Engineer: The target is the copper chaperone CopZ from Desulfuribacillus: MDTNTIKVEGMSCGHCKMSIESALTSLEGVNSAVVNLSNKTVEITFNKNVVNLDKIKEVVEDQGFDVYL

The starting antibody Fv, numbered sequentially along each chain (H: for heavy, L: for light, no prefix for the target), is: VH: EVQLLESGGGVVQPGGSLRLSCAASGFTFRFSEMNWVRQAPGRGLEWVSAIYNGGRYIYYADSVKGRFTISRDNSKNTLYLQMNSLRAEDTAVYYCAKYGVEREEDGTYVWFDYWGQGTLVTVSS VL: DIVMTQSPLSLPVTPGEPASISCRSSQSLVDNNGDTFLDWYLQKPGQSPQLLIYLVSNRASGVPDRFSGSGSGTDFTLKISRVEAEDVGVYYCMQDLQMPLTFGQGTRLEIK

Analyst: All structures and binding effects here are computed, not measured, and may be mistaken.

Engineer: Round 1 changes H:Tyr57 to Asn, L:Asp31 to Gly and L:Asp35 to Glu. Is this a stronger binder?

Analyst: Yes, it is predicted to be far stronger, and becomes the working design. The start has no reliable placement on CopZ. Now H:Asn57 rests against Gln63 and hydrogen-bonds to its backbone, L:Glu35 forms a salt bridge with Lys17, and L:Gly31 grazes Met18. Glutamate's longer reach may help, but the mutations share the credit.

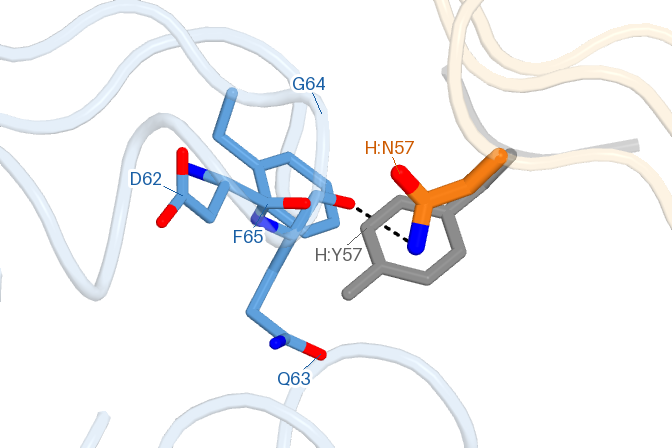
H:Tyr57 to Asn near Gln63 and Gly64, with the old side chain gray, the new one orange and target residues blue. In every panel, a dashed line is a polar contact in that particular model; only those that persist from model to model count as bonds in the text.

Engineer: Round 2 takes H:Tyr52 to Pro and L:Leu97 to Ile. Does it outperform the working design?

Analyst: Yes, it is modelled to bind better, and both mutations stay. H:Tyr52 lay against His15, Cys16 and Phe65, whereas proline meets Gly64. L:Ile97 keeps the Met18 contact. L:Leu101 eases off His15, but backbone hydrogen bonds appear from H:Phe31 to Gly10, H:Gly54 to Gly64 and H:Tyr99 to Ser12, suggesting that the heavy loops settle closer.

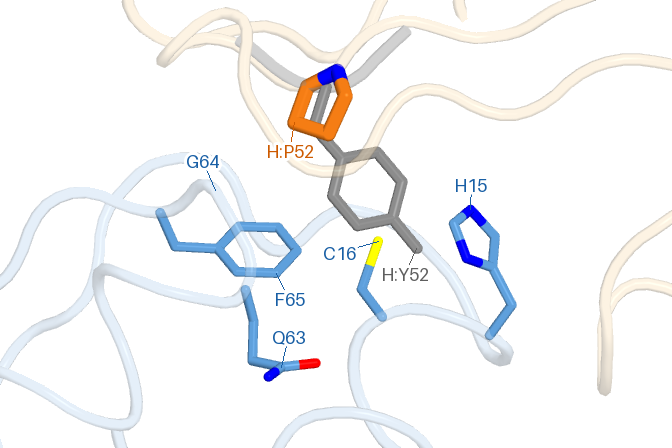
H:Tyr52 to Pro beside the target's His15, Cys16, Gly64 and Phe65.

Engineer: In round 3, is binding preserved, improved or reduced after H:Tyr99 to Val, L:Glu35 to Trp and L:Ile97 to Leu?

Analyst: Greatly reduced, by prediction, so none is kept. The old residues supplied a Ser12 bond and Cys13 contact, the Lys17 salt bridge, and Met18 packing, respectively. The variant cannot be placed reliably, and this round alone cannot assign blame.

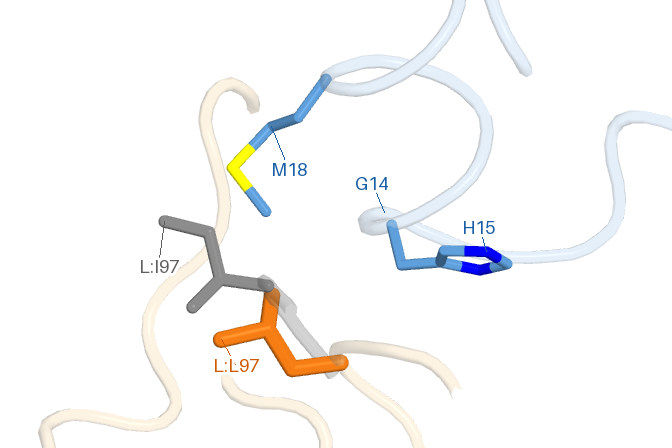
L:Ile97 to Leu near the target's Gly14, His15 and Met18.

Engineer: Round 4 brings H:Phe31 to Arg, H:Tyr59 to Trp and L:Asn32 to Lys. Is that a stronger binder?

Analyst: No, it is computed to be much weaker and is dropped. H:Arg31 gains a salt bridge with Glu9 but loses the Gly10 backbone bond, while H:Trp59 meets His15 more fully. L:Lys32 gives up asparagine's Met18 packing and Glu21 hydrogen bond, and neighbouring L:Asn33 releases Lys17. Those losses may outweigh the gains.

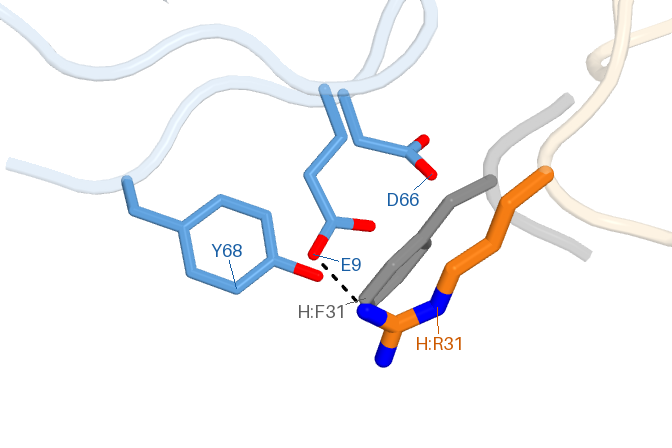
H:Phe31 to Arg beside the target's Glu9, Asp66 and Tyr68.

Engineer: Does round 5, with H:Phe31 to Pro, H:Arg56 to Lys and H:Arg103 to Leu, outperform the working design?

Analyst: No, they are predicted to perform alike, so the working design stands. Proline loses the Gly10 bond, and lysine keeps the Asp62 salt bridge but not the bond to Glu61's backbone. Leucine removes a positive charge near Lys7, and H:Arg30 pairs with Asp66. The effects plausibly cancel.

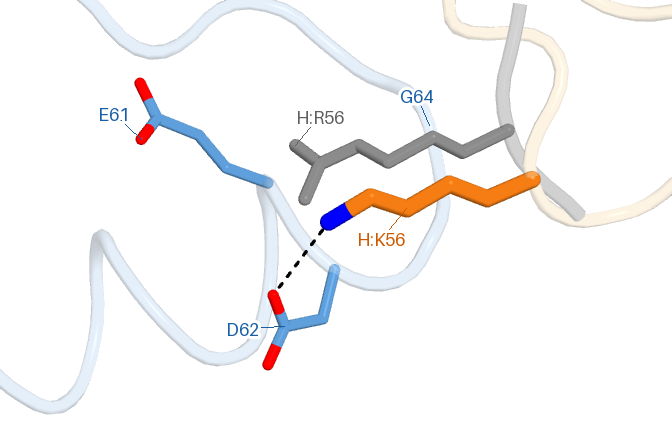
H:Arg56 to Lys near the target's Glu61 and Asp62.

Engineer: What happens to binding in round 6, after H:Glu33 to Lys and H:Tyr109 to His?

Analyst: Predicted binding falls sharply, and both are discarded. H:Glu33 hydrogen-bonded to His15, while H:Tyr109 bonded to Lys7 and lay along Ser38 and Lys40. Reversing a charge or shortening the aromatic side chain could break these links, though there is no dependable complex to inspect.

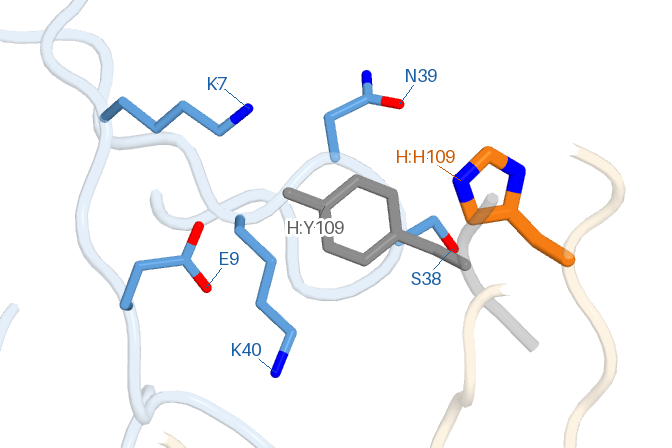
H:Tyr109 to His, laid onto the earlier design's pose, near the target's Lys7, Ser38 and Lys40.

Engineer: Round 7 has H:Phe31 to Thr, H:Asn57 to Gln and H:Gly100 to Pro. Does it bind more strongly?

Analyst: No, it is expected to be far weaker, so nothing carries forward. Threonine loses the Glu9 packing and Gly10 bond, and glutamine loses the bond to Gln63. Proline makes no lasting contact, and adjacent H:Tyr99 loses its Ser12 bond. With the H:Gly54 bond to Gly64 also gone, the backbone fit seems disturbed.

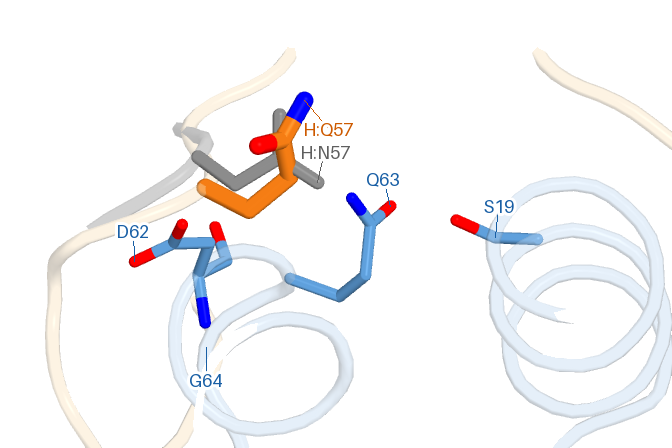
H:Asn57 to Gln beside the target's Asp62 and Gln63.

Engineer: Round 8 is L:Ile97 to Leu alone. Does it beat the working design?

Analyst: No, modelled binding is about equal, and isoleucine stays. Either hydrophobic side chain nestles against Met18, so this mutation probably does not explain round 3.

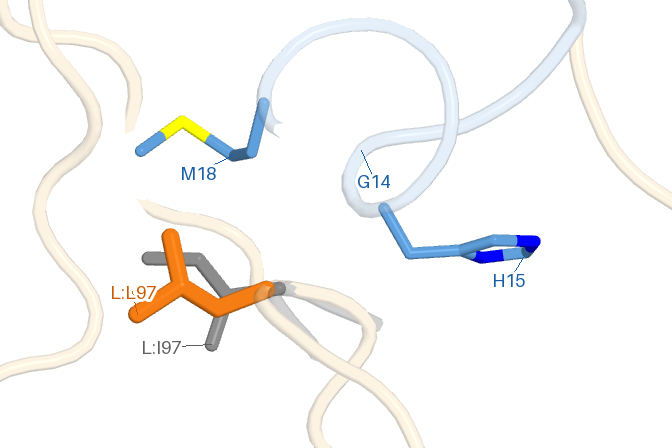
L:Ile97 to Leu with the target's His15 and Met18.

Engineer: Is binding preserved in round 9, following H:Val101 to Thr and L:Leu101 to Phe?

Analyst: It is predicted to be greatly reduced, and neither is kept. H:Val101 made backbone hydrogen bonds with Ser12 and Lys40 and sat against Leu37 and Ser38, while L:Leu101 brushed His15. No convincing complex emerges. Threonine may be too polar beside Leu37, or phenylalanine too bulky beside His15.

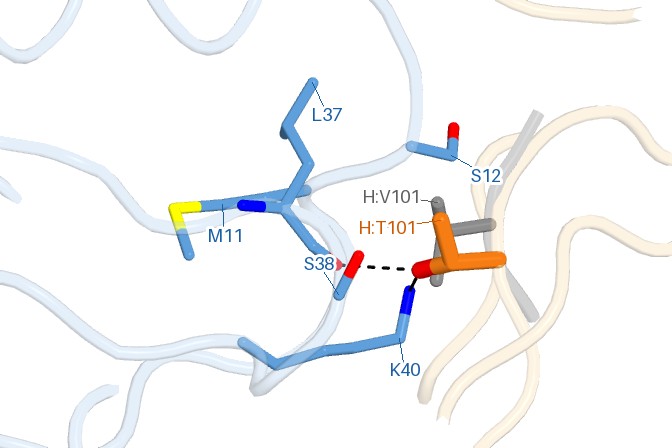
H:Val101 to Thr among the target's Ser12, Leu37, Ser38 and Lys40.

Engineer: Round 10 changes H:Arg30 to Ser and L:Asp96 to Phe. Is this variant stronger?

Analyst: No, it is computed to be far weaker and is set aside. H:Arg30 only skimmed Asp66, but L:Asp96 touched Cys13 and hydrogen-bonded to the backbone of Gly14 and His15. A large nonpolar ring may not fit there, though the variant has no trustworthy placement and the mutations are not separated.

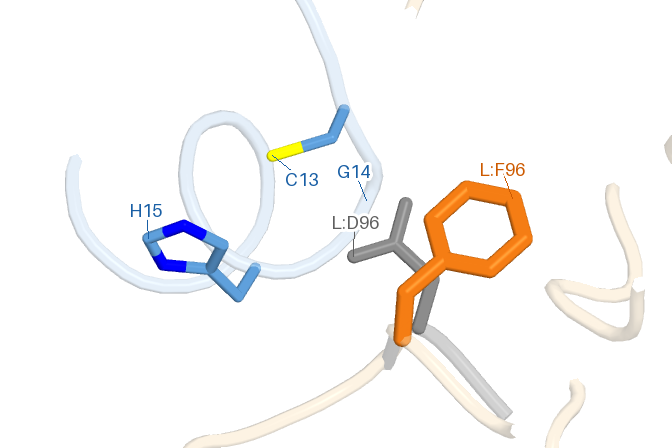
L:Asp96 to Phe beside the target's Cys13, Gly14 and His15.

Engineer: Does L:Met99 to Gln, in round 11, outperform the working design?

Analyst: Yes, it is predicted to bind better and becomes the working design. Both side chains lean on His15, but now L:Asp96 gains a hydrogen bond to that histidine, L:Leu101 closes against it and H:Pro52 reaches Phe65. Backbone pairings with Gly10 and Gly14 and the Asp62 salt bridge are lost. A polar amide may suit the surroundings of His15 enough to compensate.

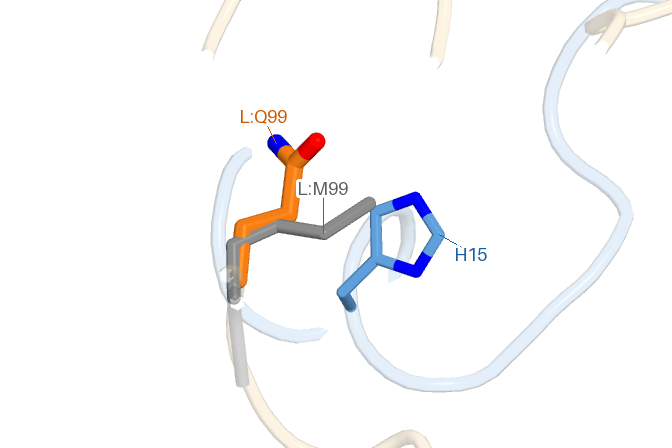
L:Met99 to Gln next to the target's His15.

Engineer: In round 12, is binding preserved, improved or reduced by L:Glu35 to Trp?

Analyst: Severely reduced in the prediction, so glutamate stays. Tryptophan cannot replace the salt bridge to Lys17, and the binder finds no reliable position. Lost charge, added bulk or both could be responsible, and this mutation could account for round 3.

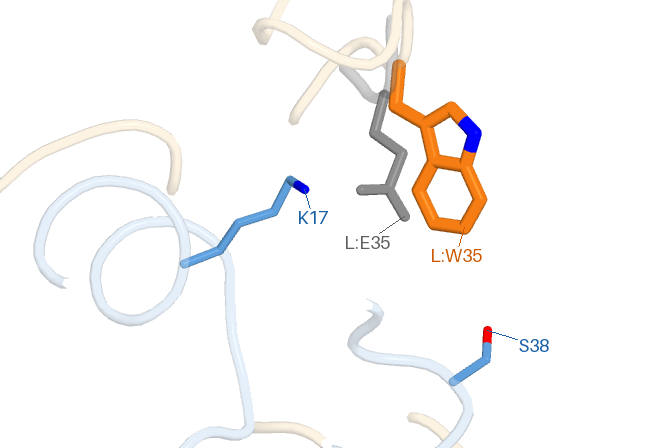
L:Glu35 to Trp, laid onto the earlier design's pose, near the target's Lys17 and Ser38.

Engineer: Round 13 combines H:Gly55 to Ala, H:Tyr109 to Glu and L:Asn33 to Ile. Is it a stronger binder?

Analyst: No, it is modelled as weaker and is not kept. Alanine loses a faint Gly64 contact. Glutamate retains only Ser38 from tyrosine's partners, missing Lys7 despite its opposite charge. Isoleucine trades the Lys17 hydrogen bond for contact with Val34. Looser holds on these lysines may explain the decline.

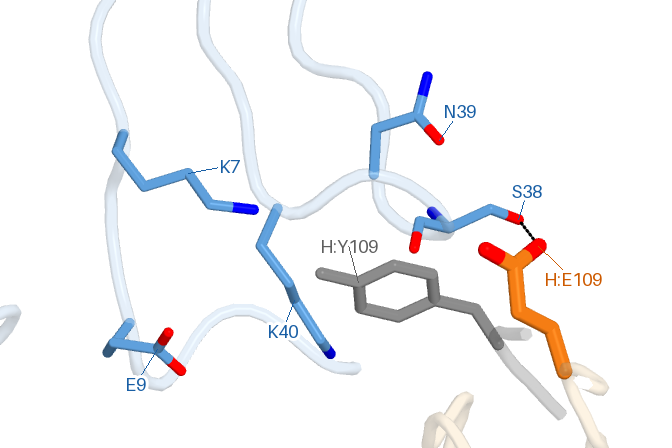
H:Tyr109 to Glu near the target's Lys7, Ser38, Asn39 and Lys40.

Engineer: Does round 14, H:Pro52 to Ala, outperform the working design?

Analyst: No, it is predicted to underperform by a wide margin, so proline stays. Proline fits against Gly64 and Phe65, while alanine hardly reaches Gly64. The H:Gly54 backbone bond and some light-chain contacts with His15 also vanish. The ring probably both fills space and shapes the loop.

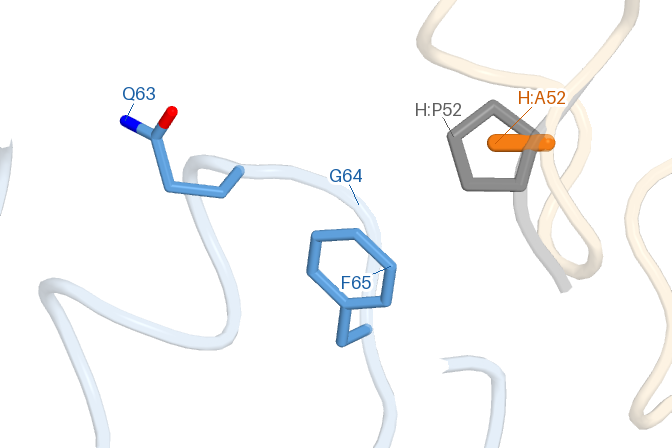
H:Pro52 to Ala beside the target's Gly64 and Phe65.

Engineer: How does binding fare in round 15, with H:Glu33 to Ile, H:Asn57 to Tyr and L:Leu101 to Glu?

Analyst: Computed binding is much reduced, and the working design stands. Isoleucine touches Gly10 instead of bonding to His15, although L:Glu101 gains a bond to that histidine. Tyrosine bonds to Asp62's backbone instead of Gln63, and its loop loses the Phe65 packing and Gly64 bond. Its bulk may displace the loop, but no mutation is isolated.

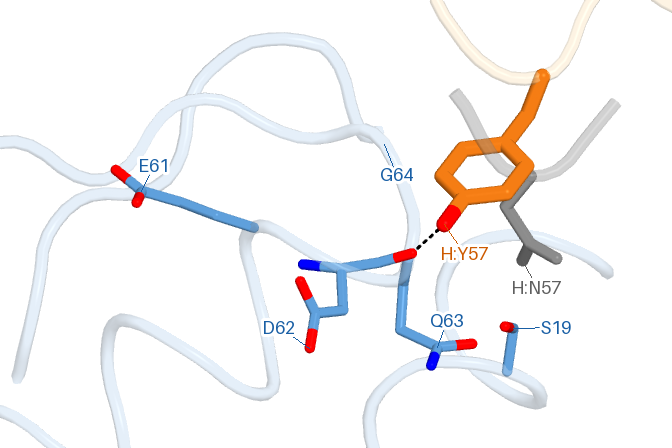
H:Asn57 to Tyr near the target's Asp62, Gln63 and Gly64.

Engineer: Which design is best overall?

Analyst: The round 11 design, predicted to bind far better than the start, with moderate confidence in its interface. It carries H:Tyr52 to Pro, H:Tyr57 to Asn, L:Asp31 to Gly, L:Asp35 to Glu, L:Leu97 to Ile and L:Met99 to Gln.

Its sequence is: VH: EVQLLESGGGVVQPGGSLRLSCAASGFTFRFSEMNWVRQAPGRGLEWVSAIPNGGRNIYYADSVKGRFTISRDNSKNTLYLQMNSLRAEDTAVYYCAKYGVEREEDGTYVWFDYWGQGTLVTVSS VL: DIVMTQSPLSLPVTPGEPASISCRSSQSLVGNNGETFLDWYLQKPGQSPQLLIYLVSNRASGVPDRFSGSGSGTDFTLKISRVEAEDVGVYYCMQDIQQPLTFGQGTRLEIK

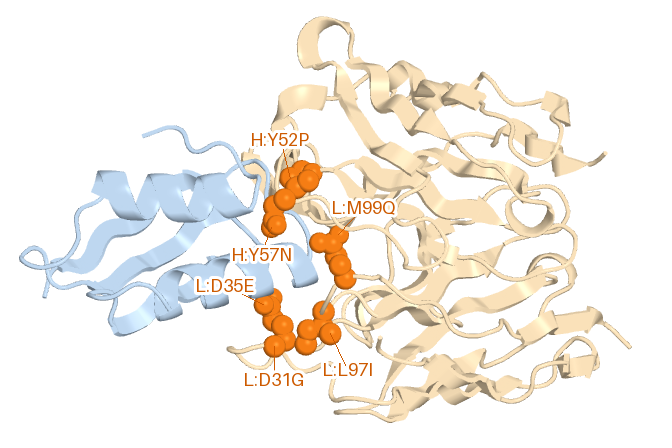
The whole final complex, with the target pale blue, the binder pale orange and side chains that differ from the start as orange spheres.

Engineer: What does this target want from a binder?

Analyst: The predictions most directly favor proline at H:52 against Gly64 and Phe65, glutamate at L:35 facing Lys17, and glutamine over methionine at L:99 beside His15. At L:97, either leucine or isoleucine suits Met18.

Less certainly, since they changed in combinations, the predictions favor acidic H:Glu33 and L:Asp96 around His15, and short amides at H:57 for Gln63, L:32 for Glu21 and L:33 for Lys17. They also favor nonpolar H:Val101 by Leu37 and aromatic H:Tyr109 reaching from Lys40 to Lys7. They argue against tryptophan at L:35, alanine at H:52, and gaining a salt bridge or extra packing at the expense of the loops' hydrogen bonds.